Mutating a minibinder against a Rieske domain protein

The surface this binder covers is rich in acidic side chains. It spans short helices, strands and loops, with a tryptophan and an arginine among the aspartates and glutamates. It belongs to a Rieske domain-containing protein from Actinomycetes, and the binder is a 73-residue helical miniprotein.

Target sequence: MTDGAPGRAADWKVVATIDDLWEGDVGEFYADGLPILLVHLRSGEIRAFAGACPHAGFPLADGDVDGGVLTCSAHSWEFDLDTGAGLNPDNCQLMRYQVRRDGDLIAVAVPQNGVKT

Starting binder: SLPELYKALALYLMEYAKKILDRVFASGKYSEEEKERIRDKLVEIRRLARRIVINPYRRSEEIMRKIMEIINQ

Co-folded model of the target and the binder:
């Protein structure tokens, strides 16, 4: 019996353990090289967003976090960490990925057709 | 160099924050409200320290000052 191929894990990629992302924490993790911004809300829920700012592609995790709002370090675009919605400007949305826990593991489903043109 | 010193200190802070959190949650001496307050501080410390580790050449002095303020609360 040798079926341990990664392809059988469907769309889900393990990106972190729960010890890597304490409740209230925000950090950058990777799904096969794709940068993912993980948010561990105080509710206990976990959110996963695109790790690159939609404006110019700078890492969101290098931004300031205050009161559930992330401010991108490059041009100060602001995002709601619960929803991924832009707050300033308010006409954008971080791409959001499905996330689940499997015991201590945090996995993210990465859409295959998420390439931007 | 100074950025390398900040990175080393930040790594130490991240490790120490984890040890403190584990000790607090294992001890049984803290109310749920106290545990939540301590966790909030340690999360912020570790998150800020992680930023220094990732890029010690950017804003490390400012970020370390924020960490020290939290520690001294």
């Amino acid at each position: 019996m040798t079926d341990g191929a990664p392809g059988r894990a469907a769309d889900w990629k393990v990106v972190a353990t729960i010890d890597d992302l304490w409740e209230g924490d925000v950090g950058e993790f990777y799904a096969d090289g794709l940068p993912i911004l993980l948010v561990h809300l105080r509710s206990g829920e976990i959110r996963a967003f695109a790790g690159a700012c939609p404006h110019a592609g700078f890492p969101l995790a290098d931004g300031d976090v205050d009161g559930g709002v992330l401010t991108c370090s490059a041009h100060s675009w602001e995002f709601d960490l619960d929803t991924g919605a832009g707050l300033n400007p308010d006409n954008c949305q971080l791409m959001r990925y499905q996330v689940r826990r499997d015991g201590d593991l945090i996995a993210v489903a990465v859409p295959q057709n998420g390439v931007k043109t | 160099s100074l950025p390398e010193l900040y990175k080393a200190l930040a790594l130490y802070l991240m490790e120490y924050a984890k040890k403190i959190l584990d000790r607090v949650f294992a001890s049984g001496k803290y109310s749920e409200e106290e545990k939540e307050r301590i966790r909030d501080k340690l999360v912020e410390i570790r998150r800020l320290a992680r930023r220094i580790v990732i890029n010690p050449y950017r804003r490390s002095e400012e970020i370390m000052r924020k960490i020290m303020e939290i520690i001294n609360q």

All structures and effects here come from computation, not experiment. In the starting model, the binder's second helix supplies most of the interface, helped by the first helix and a loop. Each mutant is built on, and compared with, the best design so far, called the reference. Mutations always refer to the binder.

1. Mutant R39->Y is predicted to enhance affinity greatly. On helix 2, the arginine forms a salt bridge with target E23. The tyrosine instead lies against target W22, E23 and R42 and hydrogen-bonds to the E23 backbone. A broad ring with a polar tip seems to suit this spot. Elsewhere, binder R50 picks up a bond to the backbone of target D20 as binder R46 lets go of it. This mutant becomes the reference.

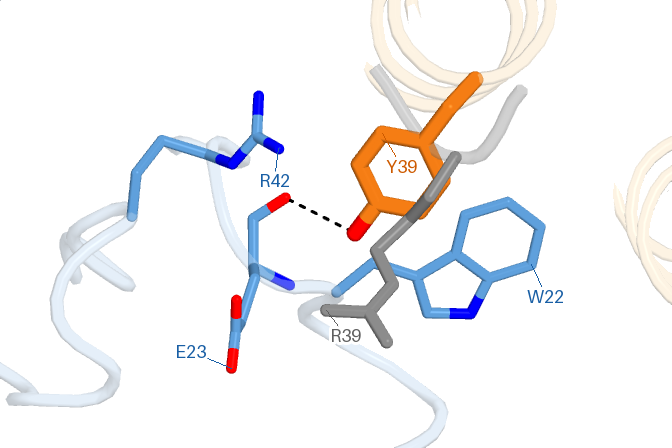
R39->Y, with the old side chain in gray, the new one in orange, and target W22, E23 and R42 in blue. These views use one predicted model apiece and draw its polar contacts as dashes; the text counts only contacts that most of the models share.

2. If the binder takes on R51->K + R58->H, binding will likely be much weaker. On helix 2, K51 still touches target D62 and adds a hydrogen bond to the G63 backbone and a salt bridge to D64. In the loop, H58 replaces a salt bridge to target D62 with a hydrogen bond. The lost charge may matter, but the two effects cannot be separated.

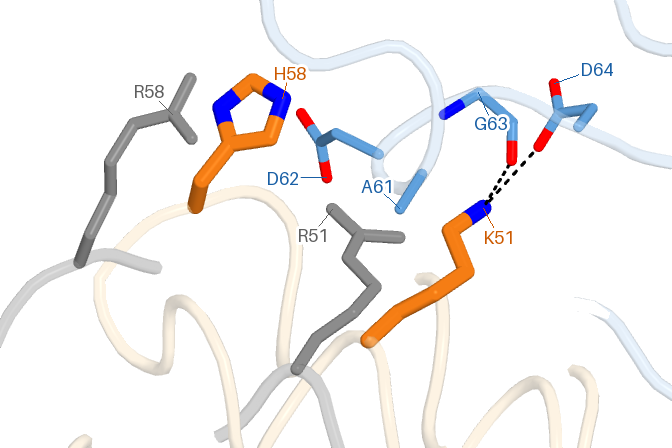
R51->K + R58->H beside target A61, D62, G63 and D64.

3. For Y39->S, the prediction is that binding worsens sharply. The model cannot place this binder reliably, so there are no new contacts to read. Serine keeps a hydroxyl but is presumably too small to cover target W22, E23 and R42 as the ring does.

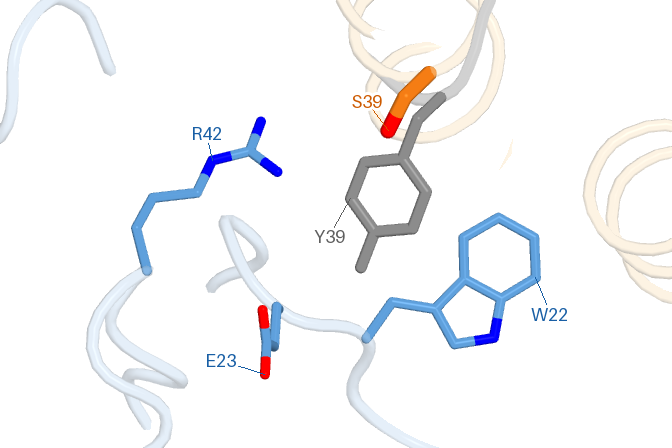
Y39->S beside target W22, E23 and R42.

4. Mutant L21->R + D40->E is computed to raise affinity. On helix 1, R21 keeps the leucine's contact with target W22 and adds a salt bridge to D19. On helix 2, E40 retains the salt bridge to target R42, which binder E36 now joins. The added charge pairing is a plausible cause, though neither mutation is tested alone. Both are carried forward.

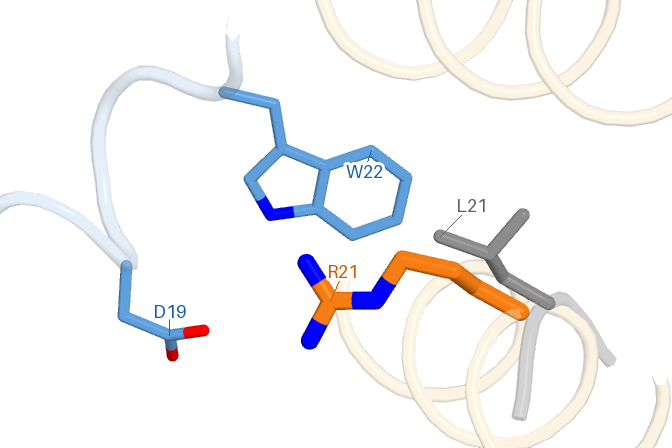
L21->R beside target D19 and W22.

5. With A17->F + V43->N, engagement is expected to be badly impaired, and no dependable arrangement of the complex emerges. In the reference, A17 on helix 1 grazes target W22, while V43 on helix 2 rests against W22 and D25. Crowding by phenylalanine or the loss of valine's nonpolar surface could each be responsible.

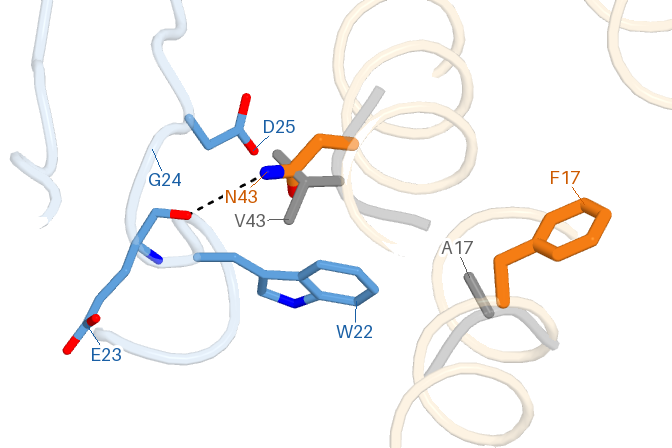
A17->F + V43->N beside target W22, E23, G24 and D25.

6. The modelled consequence of R50->E is far worse binding. From helix 2, the arginine pairs with target D25 and hydrogen-bonds to the backbones of D20 and V26. The mutant has no trustworthy placement. Glutamate cannot donate those bonds and would probably repel D25.

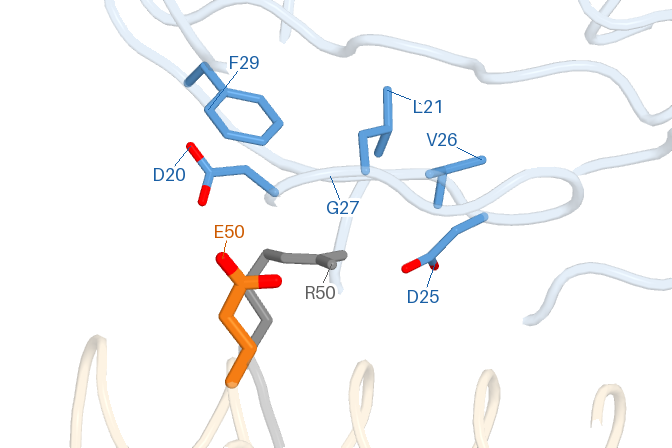
R50->E among target D20, D25, V26 and F29.

7. Mutant Y39->D + R51->K is predicted to lower affinity greatly. D39 forms a salt bridge with target R42 but gives up W22 and E23, and binder E36 loses its own bridge to R42. K51 again reaches target G63 and D64. The new charge pairs apparently cannot make up for what is lost.

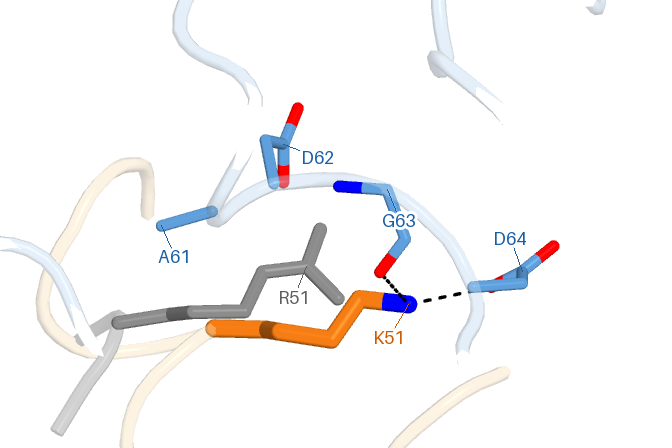
R51->K beside target A61, D62, G63 and D64.

8. If the binder takes on R23->K + Y39->D, binding will likely suffer heavily. Binder position 23, on helix 1, has no lasting contact with the target before or after. D39 again trades target W22 and E23 for R42. Since this mutant shares Y39->D with the previous one, the missing ring is the likelier cause.

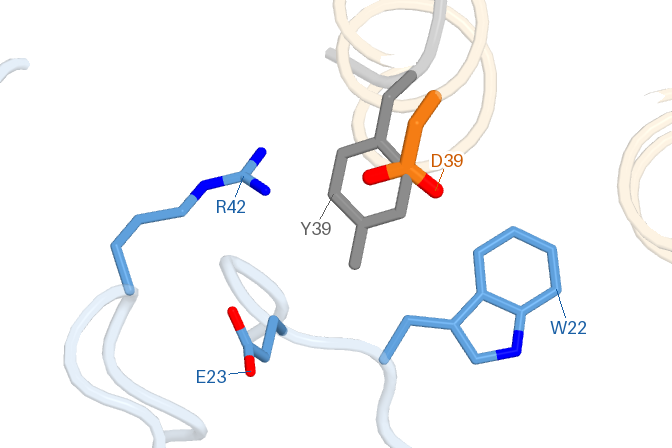
Y39->D beside target W22, E23 and R42.

9. For Y39->N, computed binding falls steeply. Asparagine makes no consistent contact, so the packing against target W22 and E23 disappears along with the backbone hydrogen bond. Binder R46 regains bonds to target D20 and D25, evidently without compensating. Polarity alone seems insufficient at position 39.

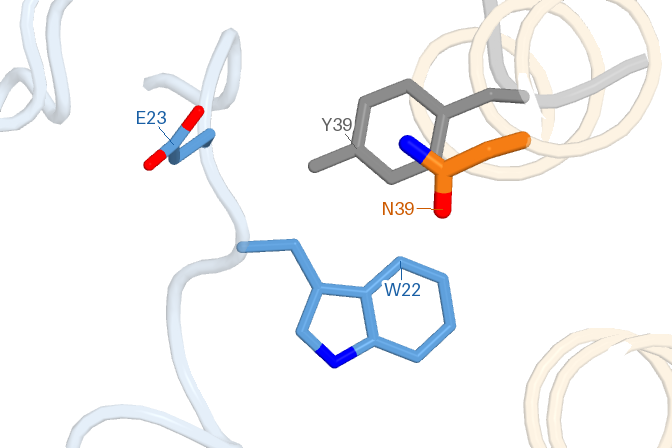
Y39->N beside target W22 and E23.

10. Mutant Y39->I + R50->I is expected to have far lower affinity, and its position on the target is uncertain. Isoleucine's side chain can reproduce neither the tyrosine's hydrogen bond to target E23 nor the arginine's bonds to D20, D25 and V26. Either loss might be enough.

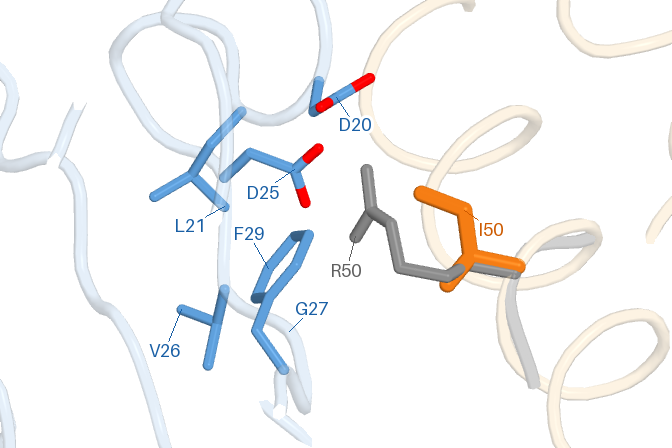
R50->I, laid onto the earlier design's pose, among target D20, D25, V26 and F29.

11. With A17->V + R51->E, engagement will likely be severely impaired. V17, like alanine, only brushes target W22. E51 loses the arginine's hydrogen bond to the backbone of target D62 and merely skims A61, D62 and G63. A negative charge near target D62 and D64 is probably unwelcome, although the valine may contribute.

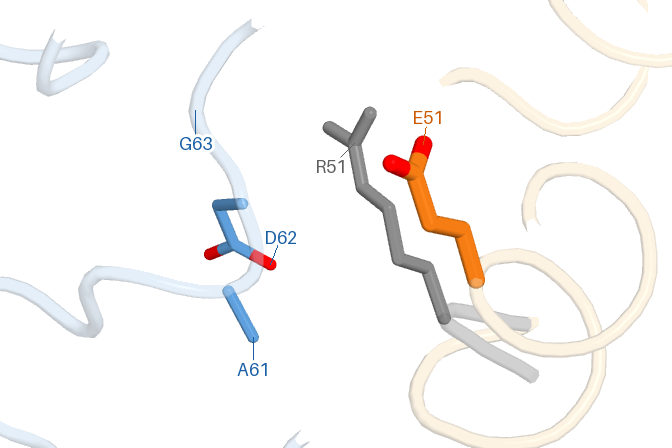
R51->E beside target A61, D62 and G63.

12. The predicted consequence of R46->W + R51->K is weaker binding. On helix 2, W46 lies against target D20 and W22 and hydrogen-bonds to D25, but the arginine's bond to the D19 backbone is gone. K51 bonds to the backbones of target D62 and G63. These contacts look reasonable and do not clearly explain the decline.

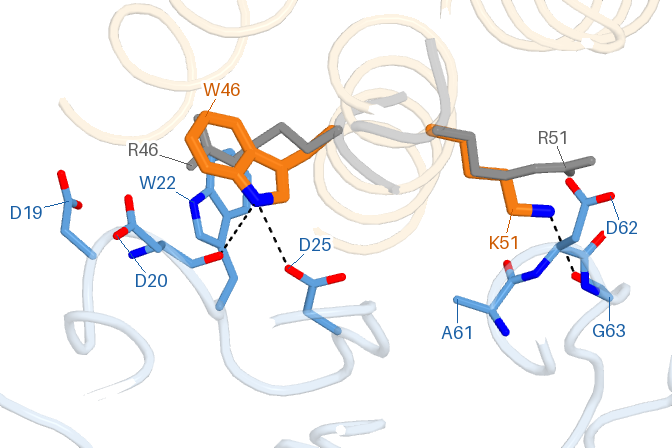
R46->W + R51->K with target D19, D20, W22, D25, D62 and G63.

13. Mutant R47->L + R50->N is computed to cut affinity sharply. On helix 2, position 47 shifts from target V65 to D25 and V26. N50 makes only glancing contact, with none of the arginine's bonds. Binder V43 also leaves target W22 and D25, and binder E15 sits near the like-charged target D20, suggesting a wider disturbance.

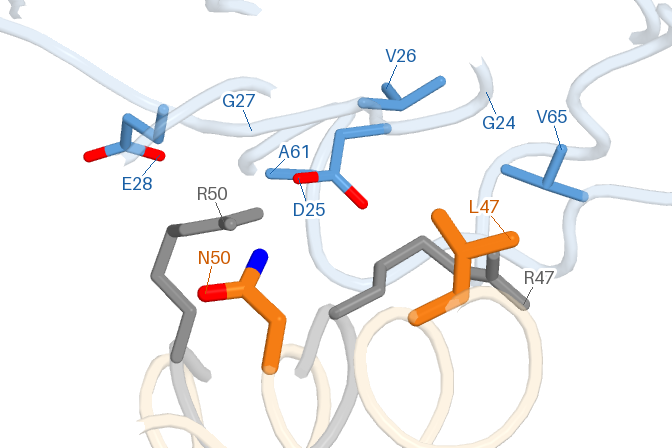
R47->L + R50->N with target D25, V26, G27, E28 and V65.

14. If the binder takes on R50->V, binding will likely be far weaker. The model finds no convincing way to seat it. Valine is uncharged, so repulsion cannot be the whole story at this position. Losing arginine's reach to target D20, D25 and V26 fits every replacement tried.

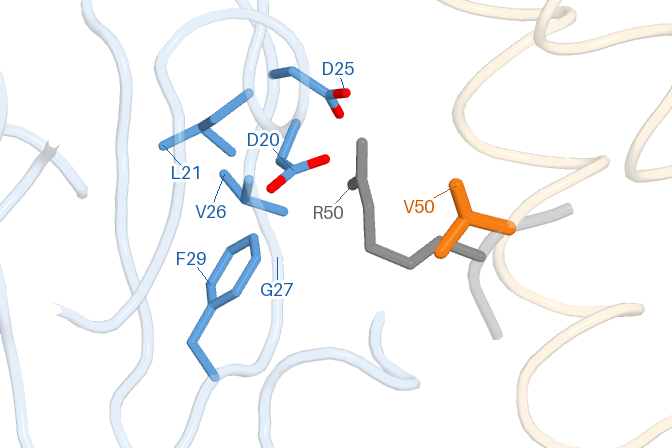
R50->V among target D20, D25, V26 and F29.

15. For A17->L, modelled binding worsens. Leucine makes no more than the alanine's faint contact with target W22, and binder R46 gains a bond to the backbone of target D20. The contacts leave this result unexplained.

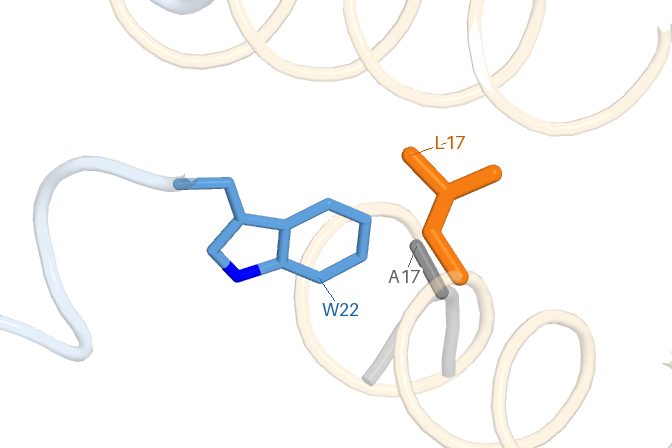
A17->L beside target W22.

16. Mutant Y16->E + R51->I is predicted to enhance affinity. Position 16, on helix 1, has no persistent target contact in either form. I51 gives up a backbone hydrogen bond but nestles against target A61 and D62. Meanwhile, binder R47 gains target V26 and the G63 backbone, and binder R59 bonds to the D62 backbone. Isoleucine may let its neighbors settle better, though E16 could also play a part. Both mutations join the reference.

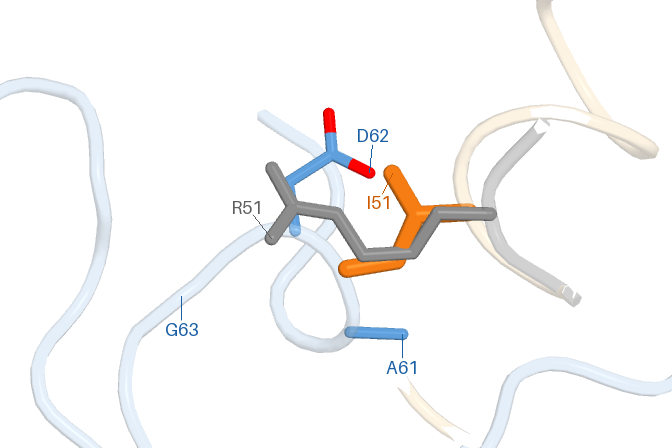
R51->I beside target A61, D62 and G63.

17. With R21->Y, engagement will likely stay about the same. Tyrosine keeps the contact with target W22 but loses the salt bridge to D19, so that bridge may be dispensable, or ring packing may offset it. The reference keeps R21.

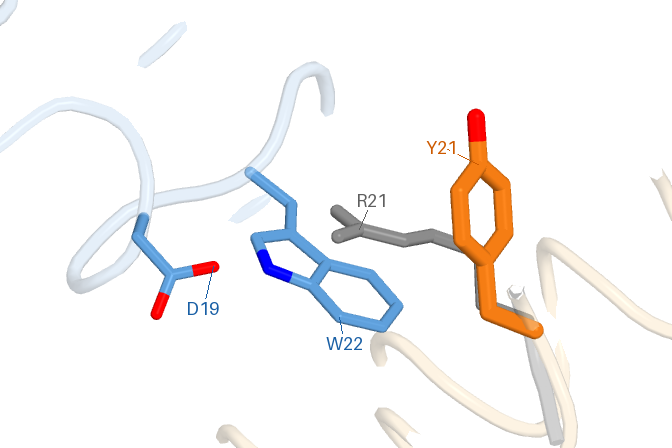
R21->Y beside target D19 and W22.

The best design overall is mutant 16, which carries Y16->E + L21->R + R39->Y + D40->E + R51->I. Its interface is modelled with confidence, and it is predicted to bind far better than the start.

Final binder: SLPELYKALALYLMEEAKKIRDRVFASGKYSEEEKERIYEKLVEIRRLARIIVINPYRRSEEIMRKIMEIINQ

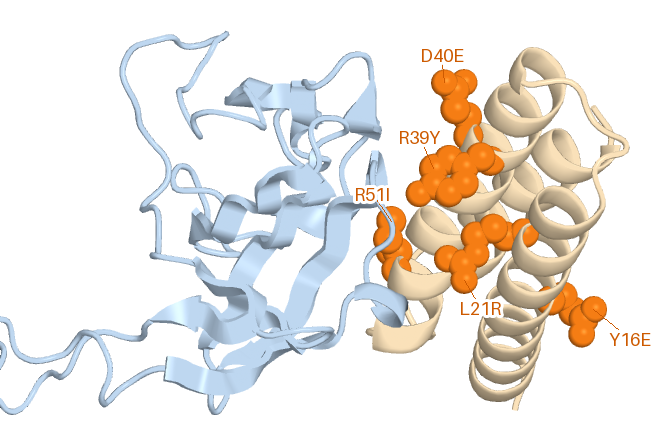
The final complex, with the target in pale blue, the binder in pale orange, and side chains that differ from the start as orange spheres.

What does this target want from a binder? The predictions most clearly favor two residues on helix 2. One is tyrosine at 39, lying against target W22 and bonding to the E23 backbone. The other is arginine at 50, pairing with target D25 and bonding to the nearby backbone. Binder V43 and R46 help surround target W22, as does position 21, where arginine and tyrosine do about equally well.

Around this core, the favored design matches charges: binder K18 and R21 meet target D19, binder R58 and K66 meet target D62 and D64, and binder E40 meets target R42. Position 51 need not be positive, since isoleucine fares well there alongside E16.

The predictions argue against small or acidic side chains at 39, shorter neutral or acidic ones at 50, and extra bulk at 17. Asparagine at 43, tryptophan at 46, and lysine or glutamate at 51 also look unpromising, though each appears only alongside another mutation.